# Designing a minibinder for a Comamonadaceae phosphatase

The target is a protein-tyrosine phosphatase family protein from Comamonadaceae.

Target sequence: MLKSVEFMSLKAVKSVVPTNGVAVISIHDSSTARDLPTFSGFFDVLRVNMLDVCEEHVGLMPGAWSDEPTLEQHFQYCALSDNFVPSLSHAHAIRSFVDRLHAHTDRLDLLVHCSAGVSRSAGVACWAGQYLGVKLLDRANVGLGEANPRIIRLLNSLPRQ

Starting binder sequence: SEMSPEQKEAMEVYLLEKIEIIKKRKKFWERKAAEGVKSVPVLQVNPDGTISNHLSVEEILRRLSAKEKKYEEELRKLRQ

Predicted starting complex, target first:
């Protein structure tokens, strides 16, 4: 079962010594994909291609974008090929990964990283800590002020099991 | 209150990435304007609270430029 969730930058996660007591959610976009480590030696790794954007960044109301964009809608929303705005598919993948780890008999810690450790990883970790009722760690003391709100909304919209 | 070196580094990476994304989006929409595209279908709330199903390319560029200036000012303050 998961006993803690921590969010951090790519630079910080590269300094973590892999261990079989730790699982990773690795959040990237096309600009950071080539800088990712292999994450060999961790218990498990989920890789998420998810751009740090939301409706609020362009003056739109929460929910103005589709929760499950088509490829054309992804391009219209972010104007960047090979990048994806946060979606229900991302939320389901993250939720399923977290649920599998929490059901595991061994005690595990979860690390969530993105590039800066400010927005995408903060949003996922904030949700995961509250969803599981486990400790949230922010050792860089970045805070949650810039956590991506669309990511949190999508994860919160999933039915509880 | 004073930011730690770790907080400043994280915020600088964040702001630089946001600015780069905005610059790429502006270039895309500038090309669309040059091709004659005037608006796109998007659900949005106007400043007066009404709802529209379209947004002009000119307004998209204005909003992107305003956001870029905001992030650039935050970055400047961070580096003082």
């Amino acid at each position: 079962m998961l006993k803690s969730v921590e969010f951090m930058s790519l630079k910080a996660v590269k300094s973590v010594v892999p261990t079989n007591g730790v699982a990773v959610i690795s959040i990237h976009d096309s600009s950071t994909a080539r800088d990712l480590p292999t994450f060999s030696g961790f218990f498990d790794v989920l890789r998420v291609n998810m751009l740090d954007v939301c409706e609020e960044h362009v003056g739109l109301m929460p929910g103005a974008w589709s929760d499950e964009p088509t490829l054309e809608q992804h391009f219209q929303y972010c104007a960047l090929s090979d990048n994806f705005v946060p979606s229900l598919s991302h939320a389901h993948a993250i939720r399923s990964f977290v649920d599998r780890l929490h059901a595991h008999t061994d005690r595990l810690d979860l690390l969530v990283h993105c590039s800066a450790g400010v927005s995408r990883s903060a949003g996922v970790a904030c949700w995961a800590g509250q969803y599981l009722g486990v400790k949230l760690l922010d050792r860089a003391n970045v805070g949650l002020g810039e956590a991506n709100p669309r990511i949190i909304r999508l994860l919160n919209s999933l039915p509880r099991q | 209150s004073e930011m730690s070196p770790e907080q400043k580094e994280a915020m600088e990476v964040y702001l630089l990435e946001k600015i780069e994304i905005i610059k790429k989006r502006k270039k895309f929409w500038e090309r669309k304007a040059a091709e004659g595209v005037k608006s796109v279908p998007v659900l949005q709330v106007n400043p007066d609270g009404t709802i529209s199903n379209h947004l002009s390319v000119e307004e998209i560029l204005r909003r992107l430029s305003a956001k870029e200036k905001k992030y650039e000012e935050e970055l400047r303050k961070l580096r003082q």

All structures and binding effects described here are computed predictions, not laboratory measurements.

## Helices 1 and 2 of the binder

In binder helix 1, E6 grazes target A140, and F28 rests against target F75 and A79. Is the E6→D/F28→Y variant predicted to hold the target more tightly?

Result: Seemingly yes, and it becomes the running best. D6 sits more closely against A140, while Y28 keeps the same partners as phenylalanine. Tyrosine preserves the aromatic ring and adds a hydroxyl, but this paired change cannot show which replacement helps.

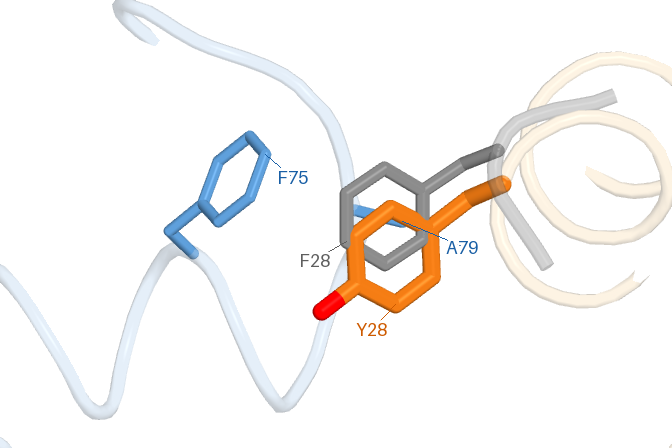
F28→Y beside target F75 and A79, with the old side chain gray, the new one orange and target residues blue. Only one of the repeated predictions is pictured each time, with dashes for its possible hydrogen bonds; some don't hold up in repeat predictions, and the text doesn't count them.

Binder A10, in helix 1, lightly touches target A116, V118, A140 and V142. Binder R63, in helix 2, lies against target V58 and hydrogen-bonds to the backbone of target G59. Is the A10→L/R63→N variant expected to keep, gain or lose binding?

Result: Likely to lose binding, so it is dropped. L10 still only skims the target, and N63 bonds to the V58 backbone instead. Binder D6, Q7 and E9 lose packing, although Q7 gains a hydrogen bond. The larger leucine may unsettle this end of the helix, but either replacement could be responsible.

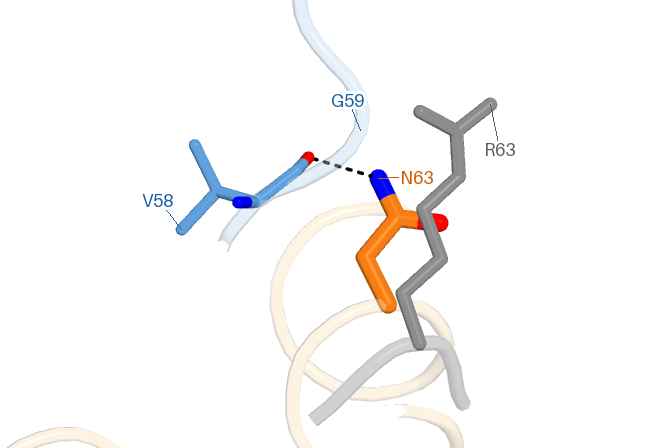
R63→N beside target V58 and G59.

## Helix 1 along target D52 and C78

Binder I21 nestles against target L51. Is I21→F likely to harm binding?

Result: No, likely neutral, and the running best stands. F21 trades L51 for target V53, C78 and L80. Several other contacts rearrange, with binder K24 leaving target L80 and binder Y28 leaving target F75. This hydrophobic patch appears to accept a larger ring, with gains and losses cancelling.

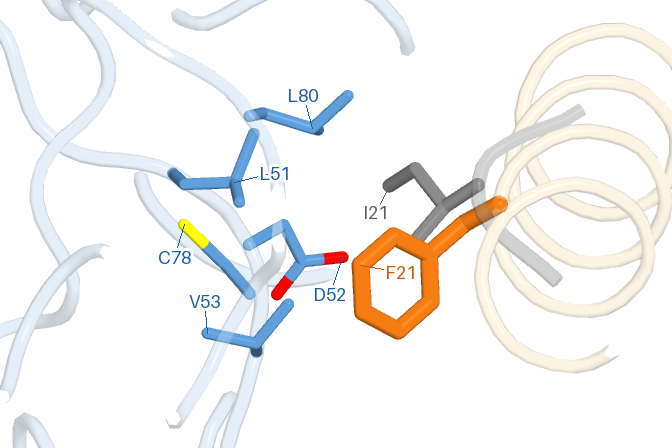
I21→F among target L51, V53, C78 and L80.

Binder R25 hydrogen-bonds to the backbone of target Y77 and lies against target C78. Is the R25→F variant predicted to grip more tightly?

Result: Seemingly not; its grip stays similar, and R25 is retained. F25 gives up the hydrogen bond but packs against target V53, V58 and C78, while binder K18 settles against target H57. Nonpolar contact may compensate for the lost bond.

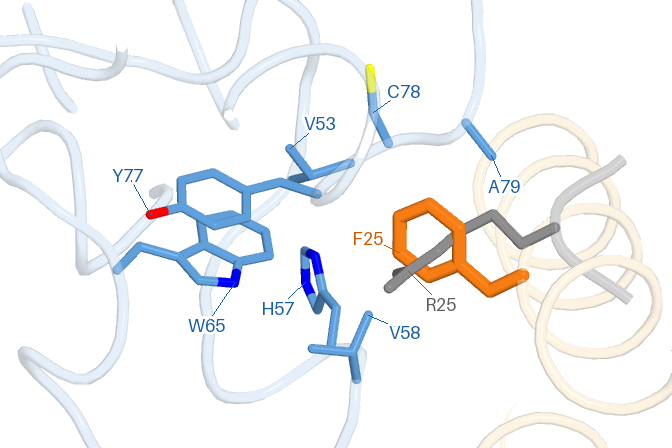
R25→F near target V53, V58, Y77 and C78.

Binder K18 forms a salt bridge with target D52 and hydrogen-bonds to both the D52 backbone and target H57. What is expected of the K18→Q variant: will it keep, gain or lose binding?

Result: Likely to gain binding, and it becomes the running best. Q18 hydrogen-bonds to the backbone and side chain of D52, without the salt bridge or the H57 bond. A neutral amide may satisfy D52 at a lower cost of shedding water than a charged lysine, though the contacts alone do not explain the gain.

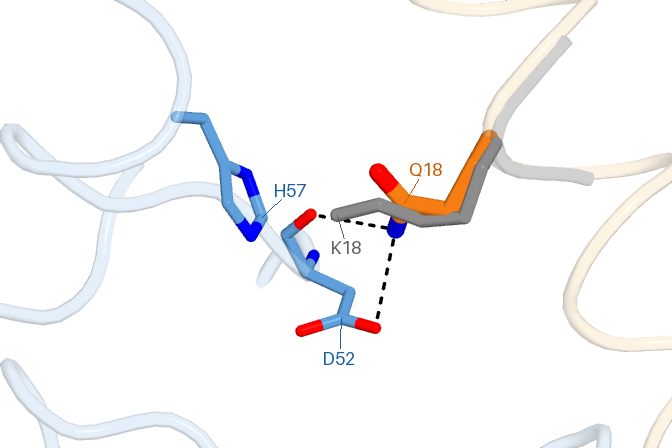
K18→Q beside target D52 and H57.

Binder R25 touches target C78 and A79 as well as bonding to the target's Y77 backbone. Binder V42, in a loop, leans on target L60. Is R25→Q/V42→I likely to be harmful to binding?

Result: No, likely neutral, and neither replacement is kept. Q25 retains only A79, while I42 meets L60 as valine does. The Y77 bond again looks dispensable, although the two replacements could offset each other.

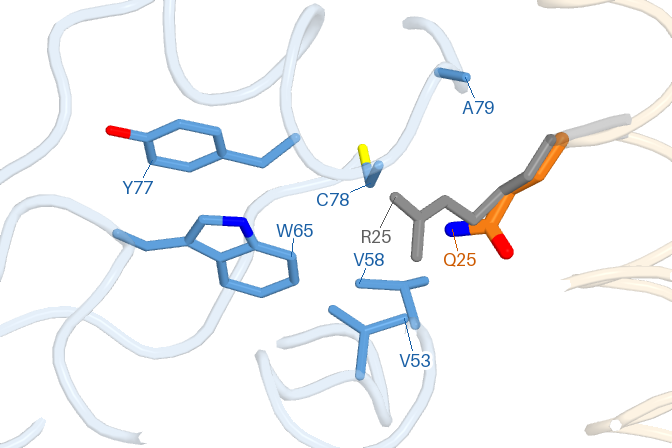
R25→Q near target Y77, C78 and A79.

In the running best, binder I21 contacts target L51 and V53. Does the I21→H variant hold on more tightly in the prediction?

Result: Seemingly not; its grip loosens, and I21 stays. H21 keeps L51 but loses V53, and binder R25 loses its bond to target Y77. Since phenylalanine is tolerated here, histidine's polarity is a likelier problem than its size: its ring nitrogens need partners that hydrophobic side chains cannot supply.

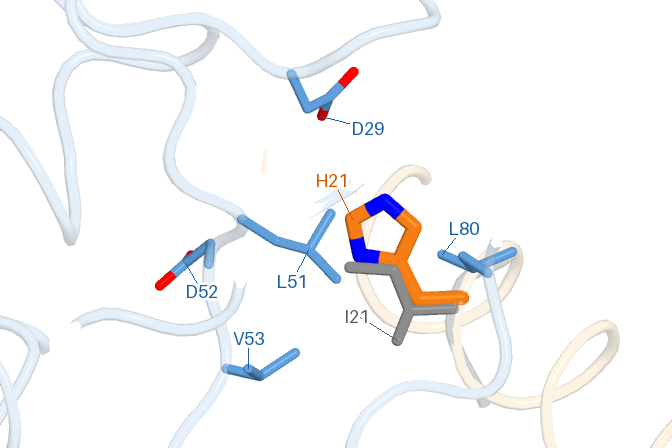
I21→H near target L51, V53 and L80.

## Around target A140, E146 and K11

Binder D6 only brushes target A140 in the running best. Is the D6→E variant, which restores the starting residue, expected to keep, gain or lose binding?

Result: Likely to keep it, and D6 remains. E6 makes the same faint contact, so the length of this acidic side chain seems unimportant. This points to F28→Y as the source of the earlier paired gain, though the binder now also carries Q18.

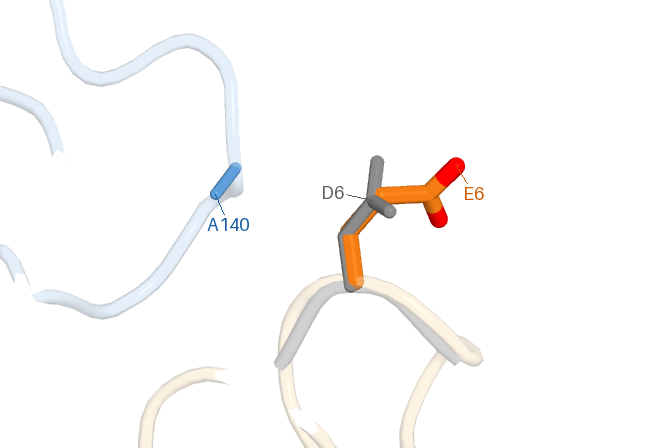
D6→E beside target A140.

Binder E74, in helix 2, has no consistent contact with the target. Is E74→R likely to hurt binding?

Result: No, likely neutral, and it is not adopted. R74 forms a salt bridge with target E146. Charge pairs at the edge of an interface often add little because water competes for both partners, which may be the case here.

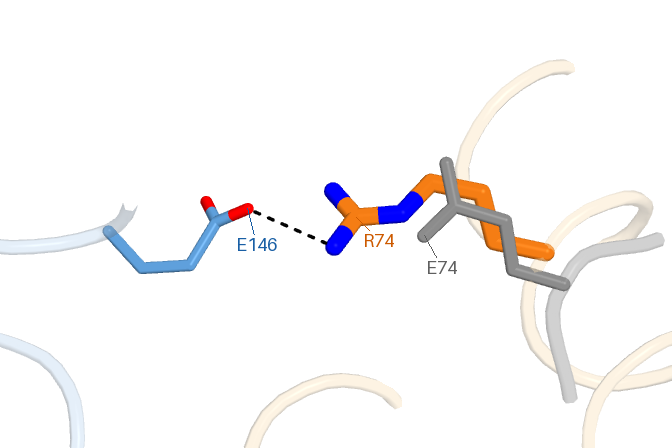
E74→R beside target E146.

Binder E9, in helix 1, lies against target K11 and forms a salt bridge with it. Is the E9→D variant predicted to hold the target more firmly?

Result: Seemingly not; its grip stays similar, and E9 is retained. The shorter D9 loses the packing but keeps the salt bridge, suggesting that either acid can serve K11.

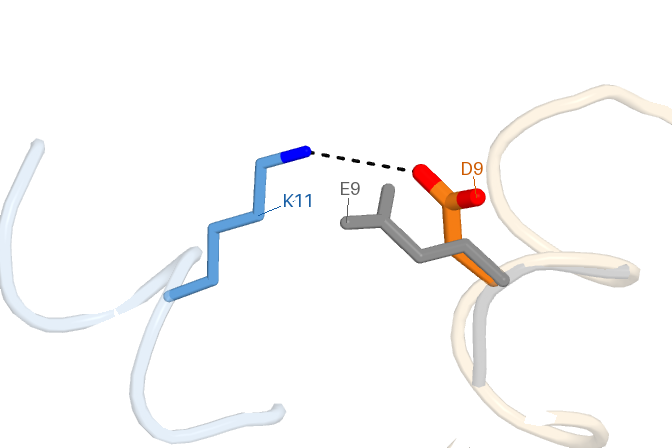
E9→D beside target K11.

## Around target D52 and V118

Binder Q18 hydrogen-bonds to the backbone and side chain of target D52. Binder L55, in a strand, grazes target V58 and L60. Should we expect the Q18→H/L55→N variant to keep, gain or lose binding?

Result: Likely to lose binding, so the running best is unchanged. H18 touches D52 and bonds to its side chain but no longer its backbone, while N55 has no lasting target contact. Binder I21 leaves target L51, and binder R63 loses its bond to target G59, although binder R25 gains one to target C78. A rigid ring may fit D52 less well than a flexible amide, but the loss of leucine could equally be the cause.

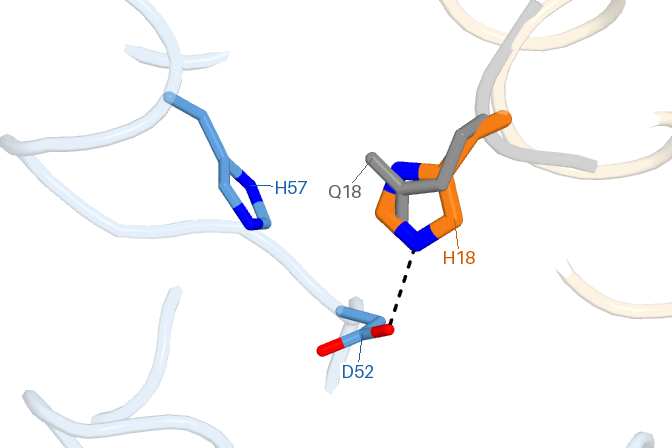
Q18→H beside target D52 and H57.

Binder Y14, in helix 1, packs against target V118, S119 and E146 and hydrogen-bonds to E146. Is Y14→F likely to weaken binding?

Result: No, likely neutral, and Y14 stays. F14 preserves the packing without the hydrogen bond, so the ring probably matters more than the hydroxyl.

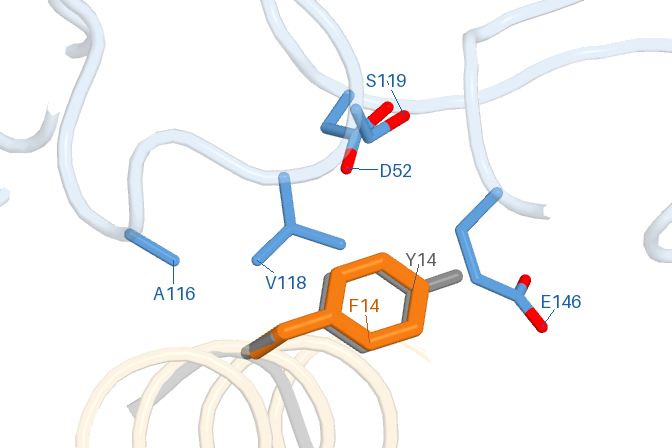
Y14→F among target V118, S119 and E146.

## The target's M61 and A140 loops

Binder V45, in a strand, rests on target M61. Is the V45→K variant predicted to hold on more tightly?

Result: Seemingly not; its grip stays similar, and V45 remains. K45 still meets M61, and its backbone hydrogen-bonds to that of target G59. Lysine's hydrocarbon stem may stand in for valine, while the added bond brings no evident benefit.

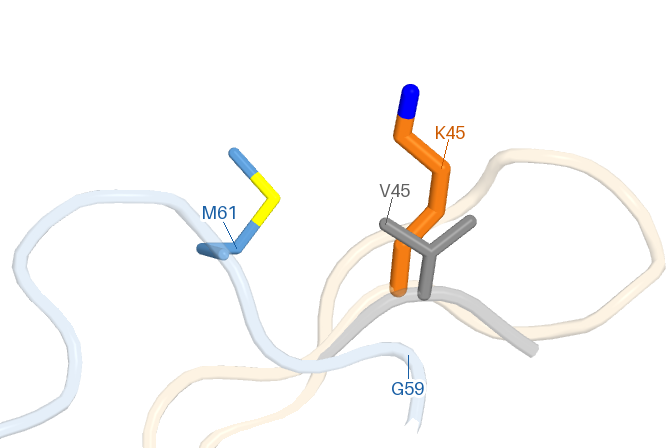
V45→K beside target G59 and M61.

Binder D6 makes only glancing contact with target A140. Is the D6→N variant expected to keep, gain or lose binding?

Result: Likely to keep it, and the replacement is not carried forward. N6 sits more closely against A140. With aspartate, glutamate and asparagine faring alike, a negative charge appears unnecessary here.

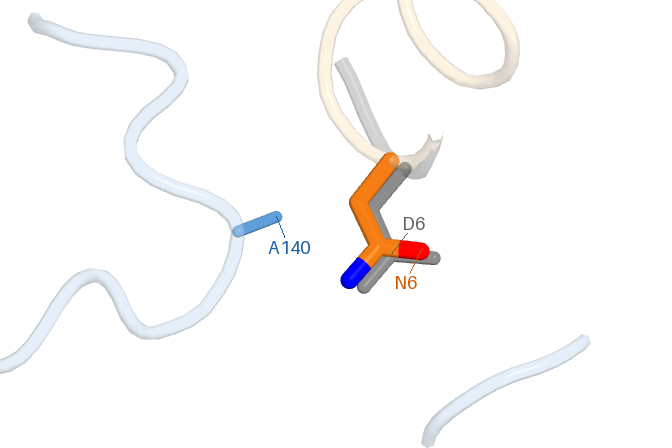
D6→N beside target A140.

Binder L43, in a loop, lies against target M61. Is L43→I likely to be harmful to binding?

Result: No, likely neutral, and L43 stays. I43 loses M61 and only grazes target A64. This contact may contribute little, perhaps because other binder residues also cover M61.

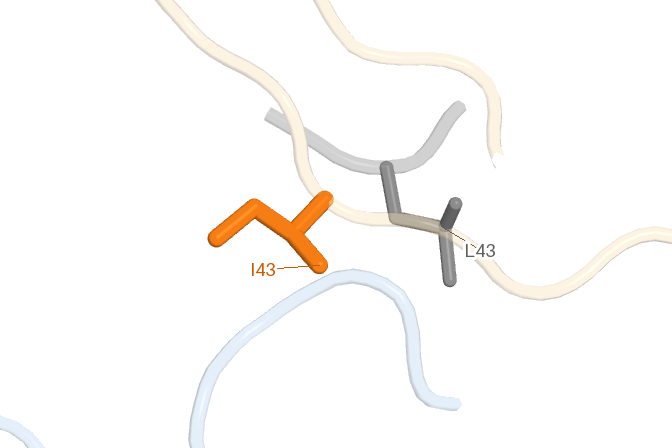
L43→I with the old binder laid onto the new pose, where no target residue is close enough to be drawn.

## What this target wants from a binder

The overall best design carries E6→D/K18→Q/F28→Y. It is predicted to bind better than the starting design, and its interface is modelled with confidence.

Final binder sequence: SEMSPDQKEAMEVYLLEQIEIIKKRKKYWERKAAEGVKSVPVLQVNPDGTISNHLSVEEILRRLSAKEKKYEEELRKLRQ

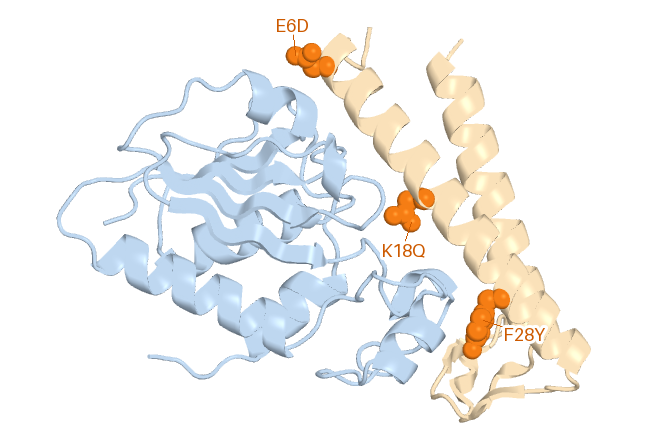
The whole final complex, with the target pale blue, the binder pale orange and side chains that differ from the start shown as orange spheres.

Binder helix 1 carries most of the interface. The predictions favor an aromatic ring at position 14 against target V118, glutamine at 18 for target D52, a hydrophobic side chain at 21 near target L51 and V53, and probably tyrosine at 28 against target F75 and A79. Binder Q7, M11, V13, E17 and K24 extend this face but are untested. Binder residues 42 to 45 cover target L60 and M61, while binder R63 bonds to the backbone of target V58 and G59.

Binder positions 6, 25, 43 and 45 tolerate the alternatives tried, and either acid serves at 9. An extra salt bridge from position 74 brings no predicted gain. The predictions argue against histidine at 21 and against the pairs A10→L/R63→N and Q18→H/L55→N, whose individual effects remain unresolved.